Nanobody design against an Actinomycetes hydrolase

Target, a hydrolase from Actinomycetes (possibly one domain of it): MRVALVQMAASTDPNANLTTIEKLTSGIEADLVVLPEAVMHDFGNPDTPLGPAAQPLDGPFVSAIAGLARQLDATVIAGMFEVSGDPDRPHNTLVALAPDGTLAGTYRKAHLYDSFGYRESDRLLRGPAEPAVLTVNGHSLGLLTCYDLRFPEHARALVDAGADNLVVPAAWVRGPLKEDHWETLVRARAIENTVYVAAAAQCGRAYCGRSMLVDPLGVAVSAAGEAEGVIGGEIDLHRLASVRERNPALQHRRAWPTSTTHHEHAQQDG

Starting nanobody, numbered sequentially along the chain, as is the target: QVQLVESGGGLVQAEGSLRLSCLVSGDTFSTARLGWYRQAPGKQREFVARIYEGGSTDYADSVRGRFTISKDNSKKTLYLQMGSLQPEDTAVYYCRLTSPGRYWGQGTQVTVSS

All structures here are predictions, and every change in binding is a computational model's judgement of a predicted interface, not a measurement.

1. T98I and R102L, both in the nanobody's CDR3, are predicted to diminish binding sharply. In the starting design, T98 lies against the target's D73 and hydrogen-bonds to it, while R102 forms salt bridges with target E29 and D31 and a hydrogen bond to the backbone of A30. The candidate cannot be placed reliably on the target. Removing polar partners from these acidic loops is a plausible cause, though neither substitution can be singled out.

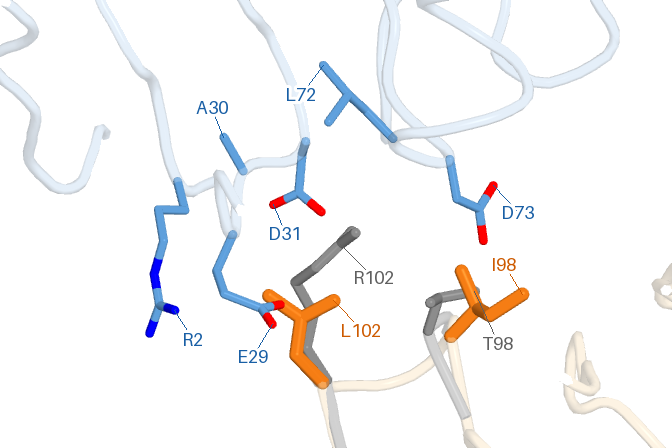
T98I and R102L laid onto the earlier pose near target E29, D31 and D73, with old side chains in gray, new ones in orange and target residues in blue. Here and below, any dashes link polar atoms that lie close in one sampled model; only those that persist from model to model count as bonds in the text.

2. With R96I in CDR3, predicted binding diminishes. The arginine forms a salt bridge with target E29, whereas the uncharged isoleucine finds no lasting partner. Framework residue W104 now rests against E29, but that apparently does not replace the charge pairing. The starting design remains the running best.

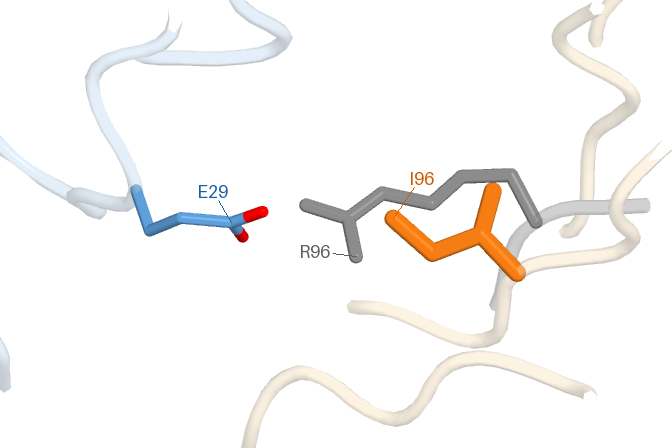
R96I beside target E29.

3. The candidate combining D58Q in CDR2 with T98R in CDR3 is predicted to diminish binding greatly. Binder D58 gives up its salt bridge with target R70, and the glutamine instead touches R70 and D100 and hydrogen-bonds to the D100 backbone. Binder R98 forms salt bridges with target D31 and D73, which looks like a good match of charges. Elsewhere, binder Y52 leaves target D100, and Y59 loses its backbone hydrogen bond to target R70. New salt bridges evidently do not guarantee a better interface.

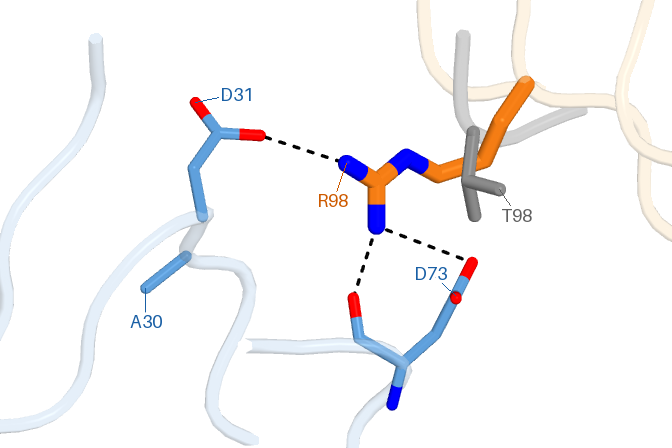
T98R among target A30, D31 and D73.

4. A large drop in predicted binding follows Y52G and Y59E in CDR2. The Y52 ring lies against target D100, and glycine, having no side chain, leaves that contact empty. Binder position 59 hydrogen-bonds to target R70 through its backbone, so glutamate keeps the bond. Binder R50 gains a hydrogen bond to the backbone of target P99, while R102 comes close to the similarly charged target R2. The lost packing at 52 may matter, but the two substitutions are not separated.

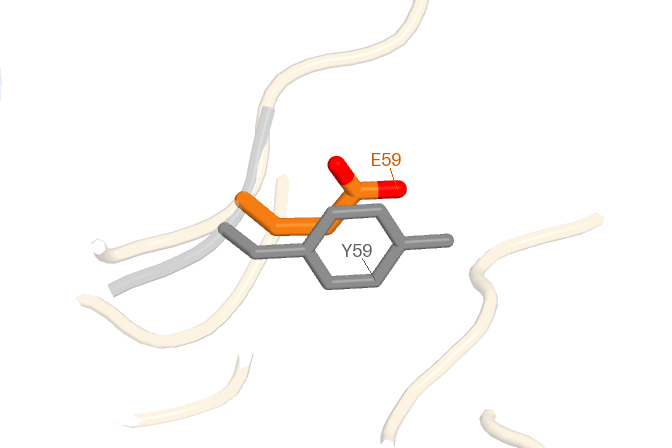
Y59E, with no target residue near enough to be drawn.

5. R50Q together with D58F, both in CDR2, is predicted to diminish binding severely. Binder R50 lies along target D73, forms a salt bridge with it and hydrogen-bonds to the backbone of R70, whose side chain pairs with binder D58. The substitutions remove both charges, and the model finds no convincing arrangement for the complex.

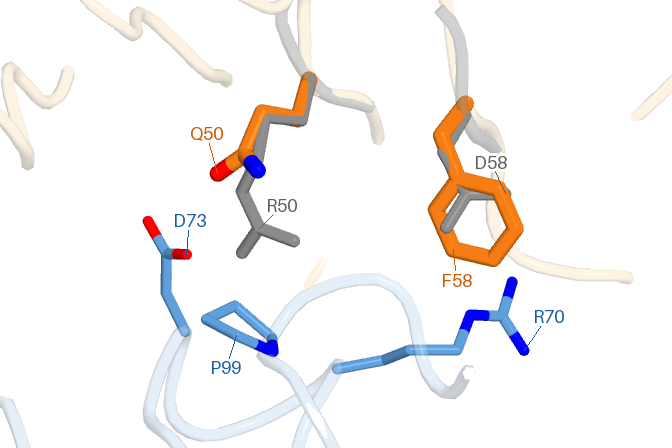
R50Q and D58F laid onto the earlier pose, with target R70, D73 and P99.

6. D58Q on its own is predicted to diminish binding greatly. As in candidate 3, the glutamine trades the salt bridge with target R70 for contact with R70 and D100 and a hydrogen bond to the D100 backbone, and binder Y59 loses its bond to R70. This exchange seems a poor one, even though binder R64 no longer sits near the like charge of R70. D58Q is thus enough for a large loss, which leaves the effect of T98R unknown.

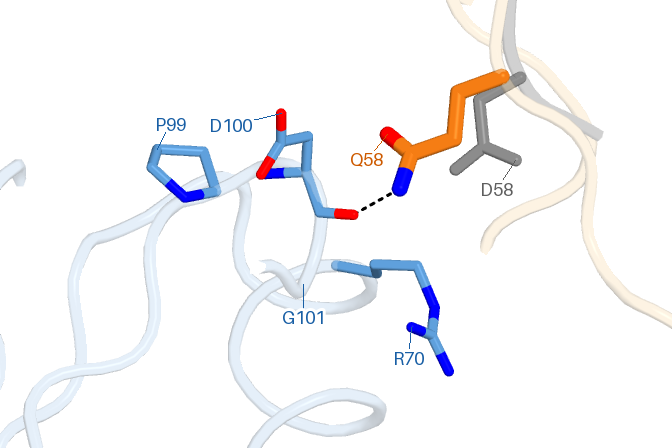
D58Q near target R70, P99, D100 and G101.

7. Y52M in CDR2 is predicted to boost binding. Methionine keeps the tyrosine's contact with target D100, and its neighbours engage more of that loop: binder R33 meets target P99, and R50 hydrogen-bonds to the P99 backbone. Framework Y37 adds a bond to the backbone of target R70, although binder F47 stops resting on target Q71 and R102 loses its bond to target A30. A slimmer, flexible side chain may let the loop settle closer while still filling space that glycine would leave open. Y52M is carried forward in the new running best.

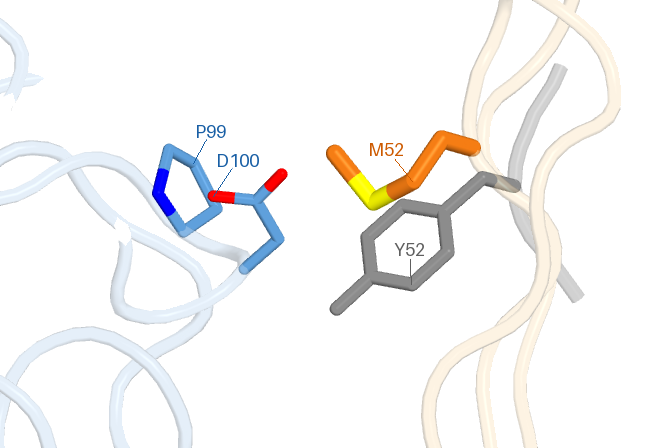
Y52M next to target P99 and D100.

8. Adding R50Q in CDR2 and R102Q in CDR3 diminishes predicted binding drastically. In the running best, R50 links target D73 with the backbones of R70 and P99. Binder R102 lies across target R2, E29 and A30 and forms salt bridges with D31 and E234, though it shares R2's positive charge. With both arginines neutralised, no dependable binding mode emerges. R50Q is common to this candidate and candidate 5, but neither isolates it.

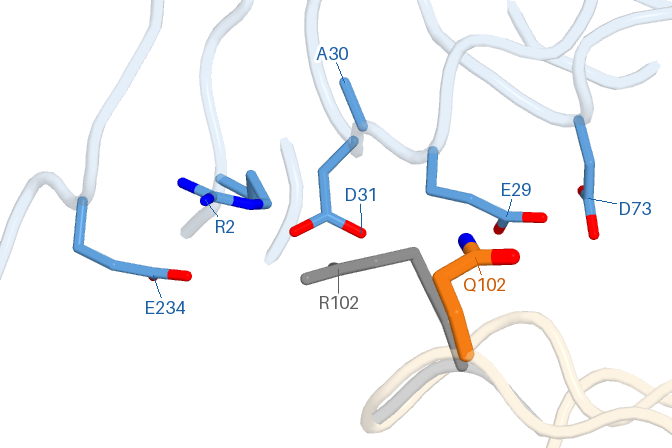
R102Q laid onto the earlier pose, among target R2, E29, A30, D31 and E234.

9. The pair D58L in CDR2 and R102F in CDR3 is predicted to boost binding. Leucine drops the salt bridge with target R70 and sits against D100. Phenylalanine covers target R2, E29 and A30 as the arginine did, without its salt bridges but also without a positive charge beside R2. Binder F47 regains its packing against target Q71 and binder R64 is no longer near target R70, while binder R96 loses its bridge to target E29. Nonpolar packing and less repulsion may outweigh the lost ion pairs, though the credit cannot be divided. A negative charge at 58 is therefore dispensable here, and the contacts do not fully explain why glutamine fares so differently. Both substitutions join Y52M in the running best.

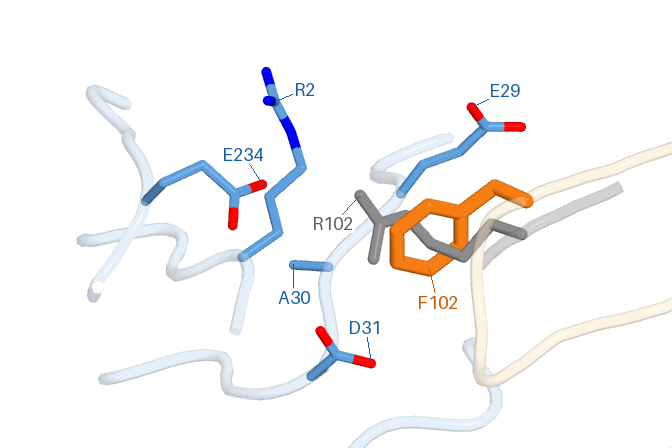
R102F with target R2, E29, A30, D31 and E234.

10. Predicted binding gets a boost from T98S and S99N in CDR3. Serine keeps the hydrogen bond to target D73 but loses the threonine's packing against it. Binder position 99 only grazes target N137, before and after. The clearer changes are nearby: binder R96 now forms salt bridges with both target E29 and D73, and F102 extends onto target D31, while R33 lies less closely against D73. Removing the threonine's methyl group may make room for this, although S99N could contribute too. The running best takes on both substitutions.

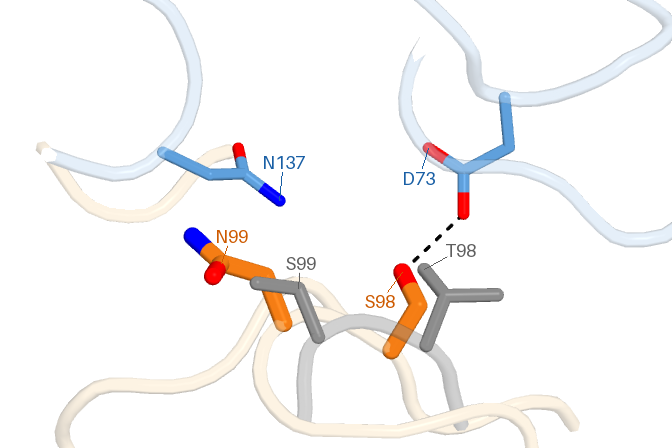
T98S and S99N with target D73 and N137.

11. R33H in CDR1, paired with N99T in CDR3, is predicted to diminish binding substantially. The arginine forms a salt bridge with target D73 and touches P99. Histidine, shorter and mostly neutral, lies against D73 and hydrogen-bonds to it, but keeps neither the ion pair nor the P99 contact. Binder T99 merely brushes the target. The bonds from binder Q44 to target S26, R50 to the P99 backbone and R96 to E29 also disappear. R33H seems the likelier cause, but it is not tested alone.

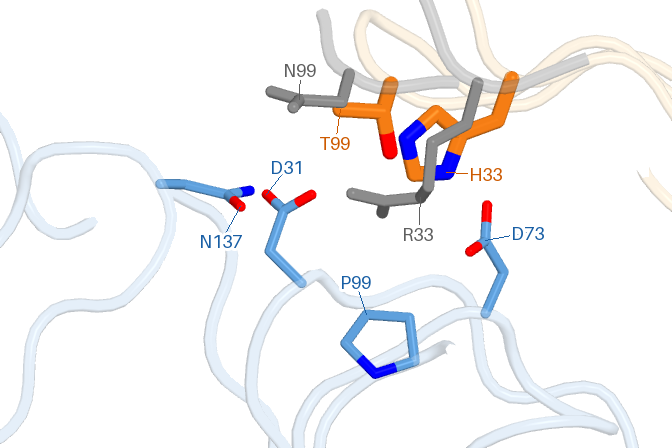
R33H and N99T near target D31, D73, P99 and N137.

12. The single CDR2 substitution R50N is predicted to diminish binding steeply. Asparagine has no charge to pair with target D73 and is probably too short to span the backbones of R70 and P99 as arginine does. The model cannot settle on a placement for the nanobody. This isolates R50 as important, in keeping with both candidates that carry R50Q.

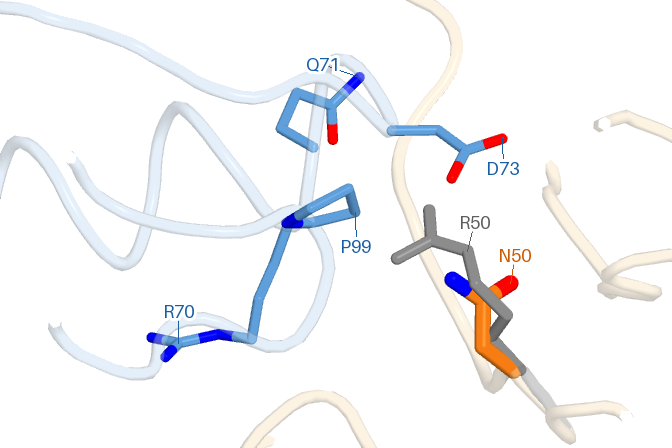
R50N laid onto the earlier pose, with target R70, Q71, D73 and P99.

13. For R96K with F102L, both in CDR3, the model predicts greatly diminished binding. Lysine retains the salt bridge with target D73 but not the one with E29, perhaps because its single amino group cannot span the two as arginine's broad guanidinium does. Leucine still meets target R2 and E29 but misses A30 and D31, which the ring covers. Binder Y37 also loses its packing against target Q71. Each substitution preserves the chemical class yet reaches less of the target, and either could drive the loss.

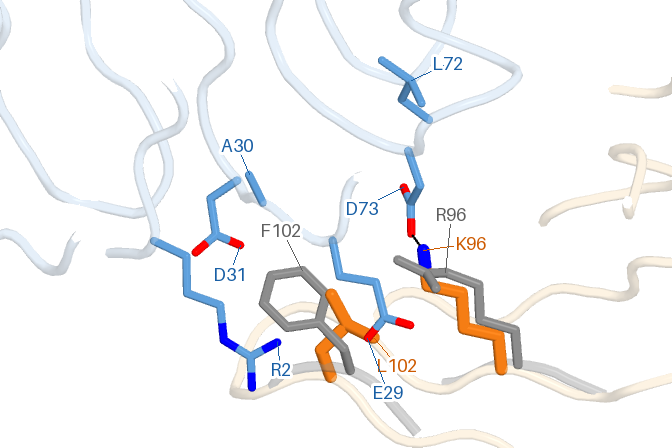
R96K and F102L among target R2, E29, A30, D31 and D73.

14. R50Y and L58Q in CDR2 are predicted to diminish binding heavily. In the running best, R50 holds target D73 and the R70 and P99 backbones, and L58 lies against target R70 and D100. The candidate docks differently: Y50 meets target P87 and D88 and hydrogen-bonds to D88, while Q58 only skims P87. These contacts probably reflect the loss of the original anchoring more than a useful new site.

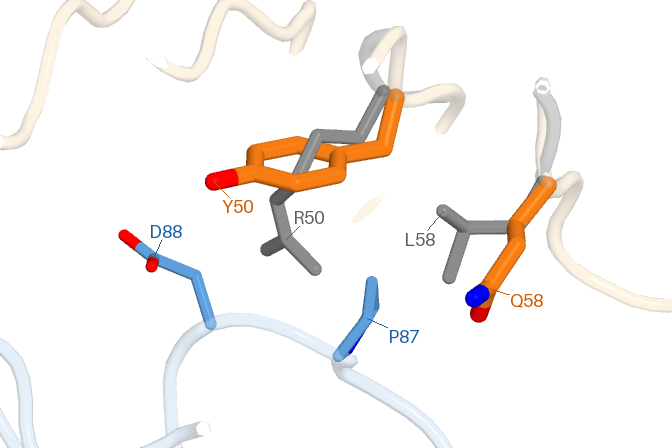
R50Y and L58Q by target P87 and D88, with the old binder laid onto the new pose.

The best design overall is candidate 10, which carries Y52M, D58L, T98S, S99N and R102F. Its interface is modelled with confidence, and it is predicted to bind far better than the starting nanobody.

Final sequence: QVQLVESGGGLVQAEGSLRLSCLVSGDTFSTARLGWYRQAPGKQREFVARIMEGGSTLYADSVRGRFTISKDNSKKTLYLQMGSLQPEDTAVYYCRLSNPGFYWGQGTQVTVSS

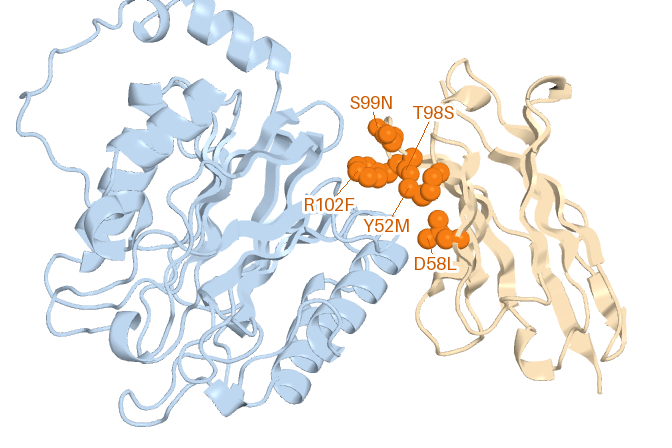
The whole final complex, with the target in pale blue, the binder in pale orange and side chains that differ from the start as orange spheres.

The predictions favor a binder that surrounds target D73 with arginines at 33, 50 and 96 and a small hydroxyl side chain at 98. The evidence is firmest for R50, which also binds the target backbone, and R96, which also reaches target E29. Around this charged centre, they favor nonpolar side chains: methionine at 52 and leucine at 58 against the target's P99–D100 loop and R70, and an aromatic ring at 102 over target R2 and E29–D31. Binder position 99 makes little direct contact. The framework, never substituted here, supplies the rest, with Y37, R45 and F47 holding the target helix at Q71, Q44 bonding to S26 and W104 to E29.

The predictions argue most clearly against replacing R50, a hydrophobic residue at 96 and glutamine at 58. Histidine at 33, glycine at 52, lysine at 96, isoleucine or arginine at 98, and leucine or glutamine at 102 also warrant caution, though each appears only alongside another substitution.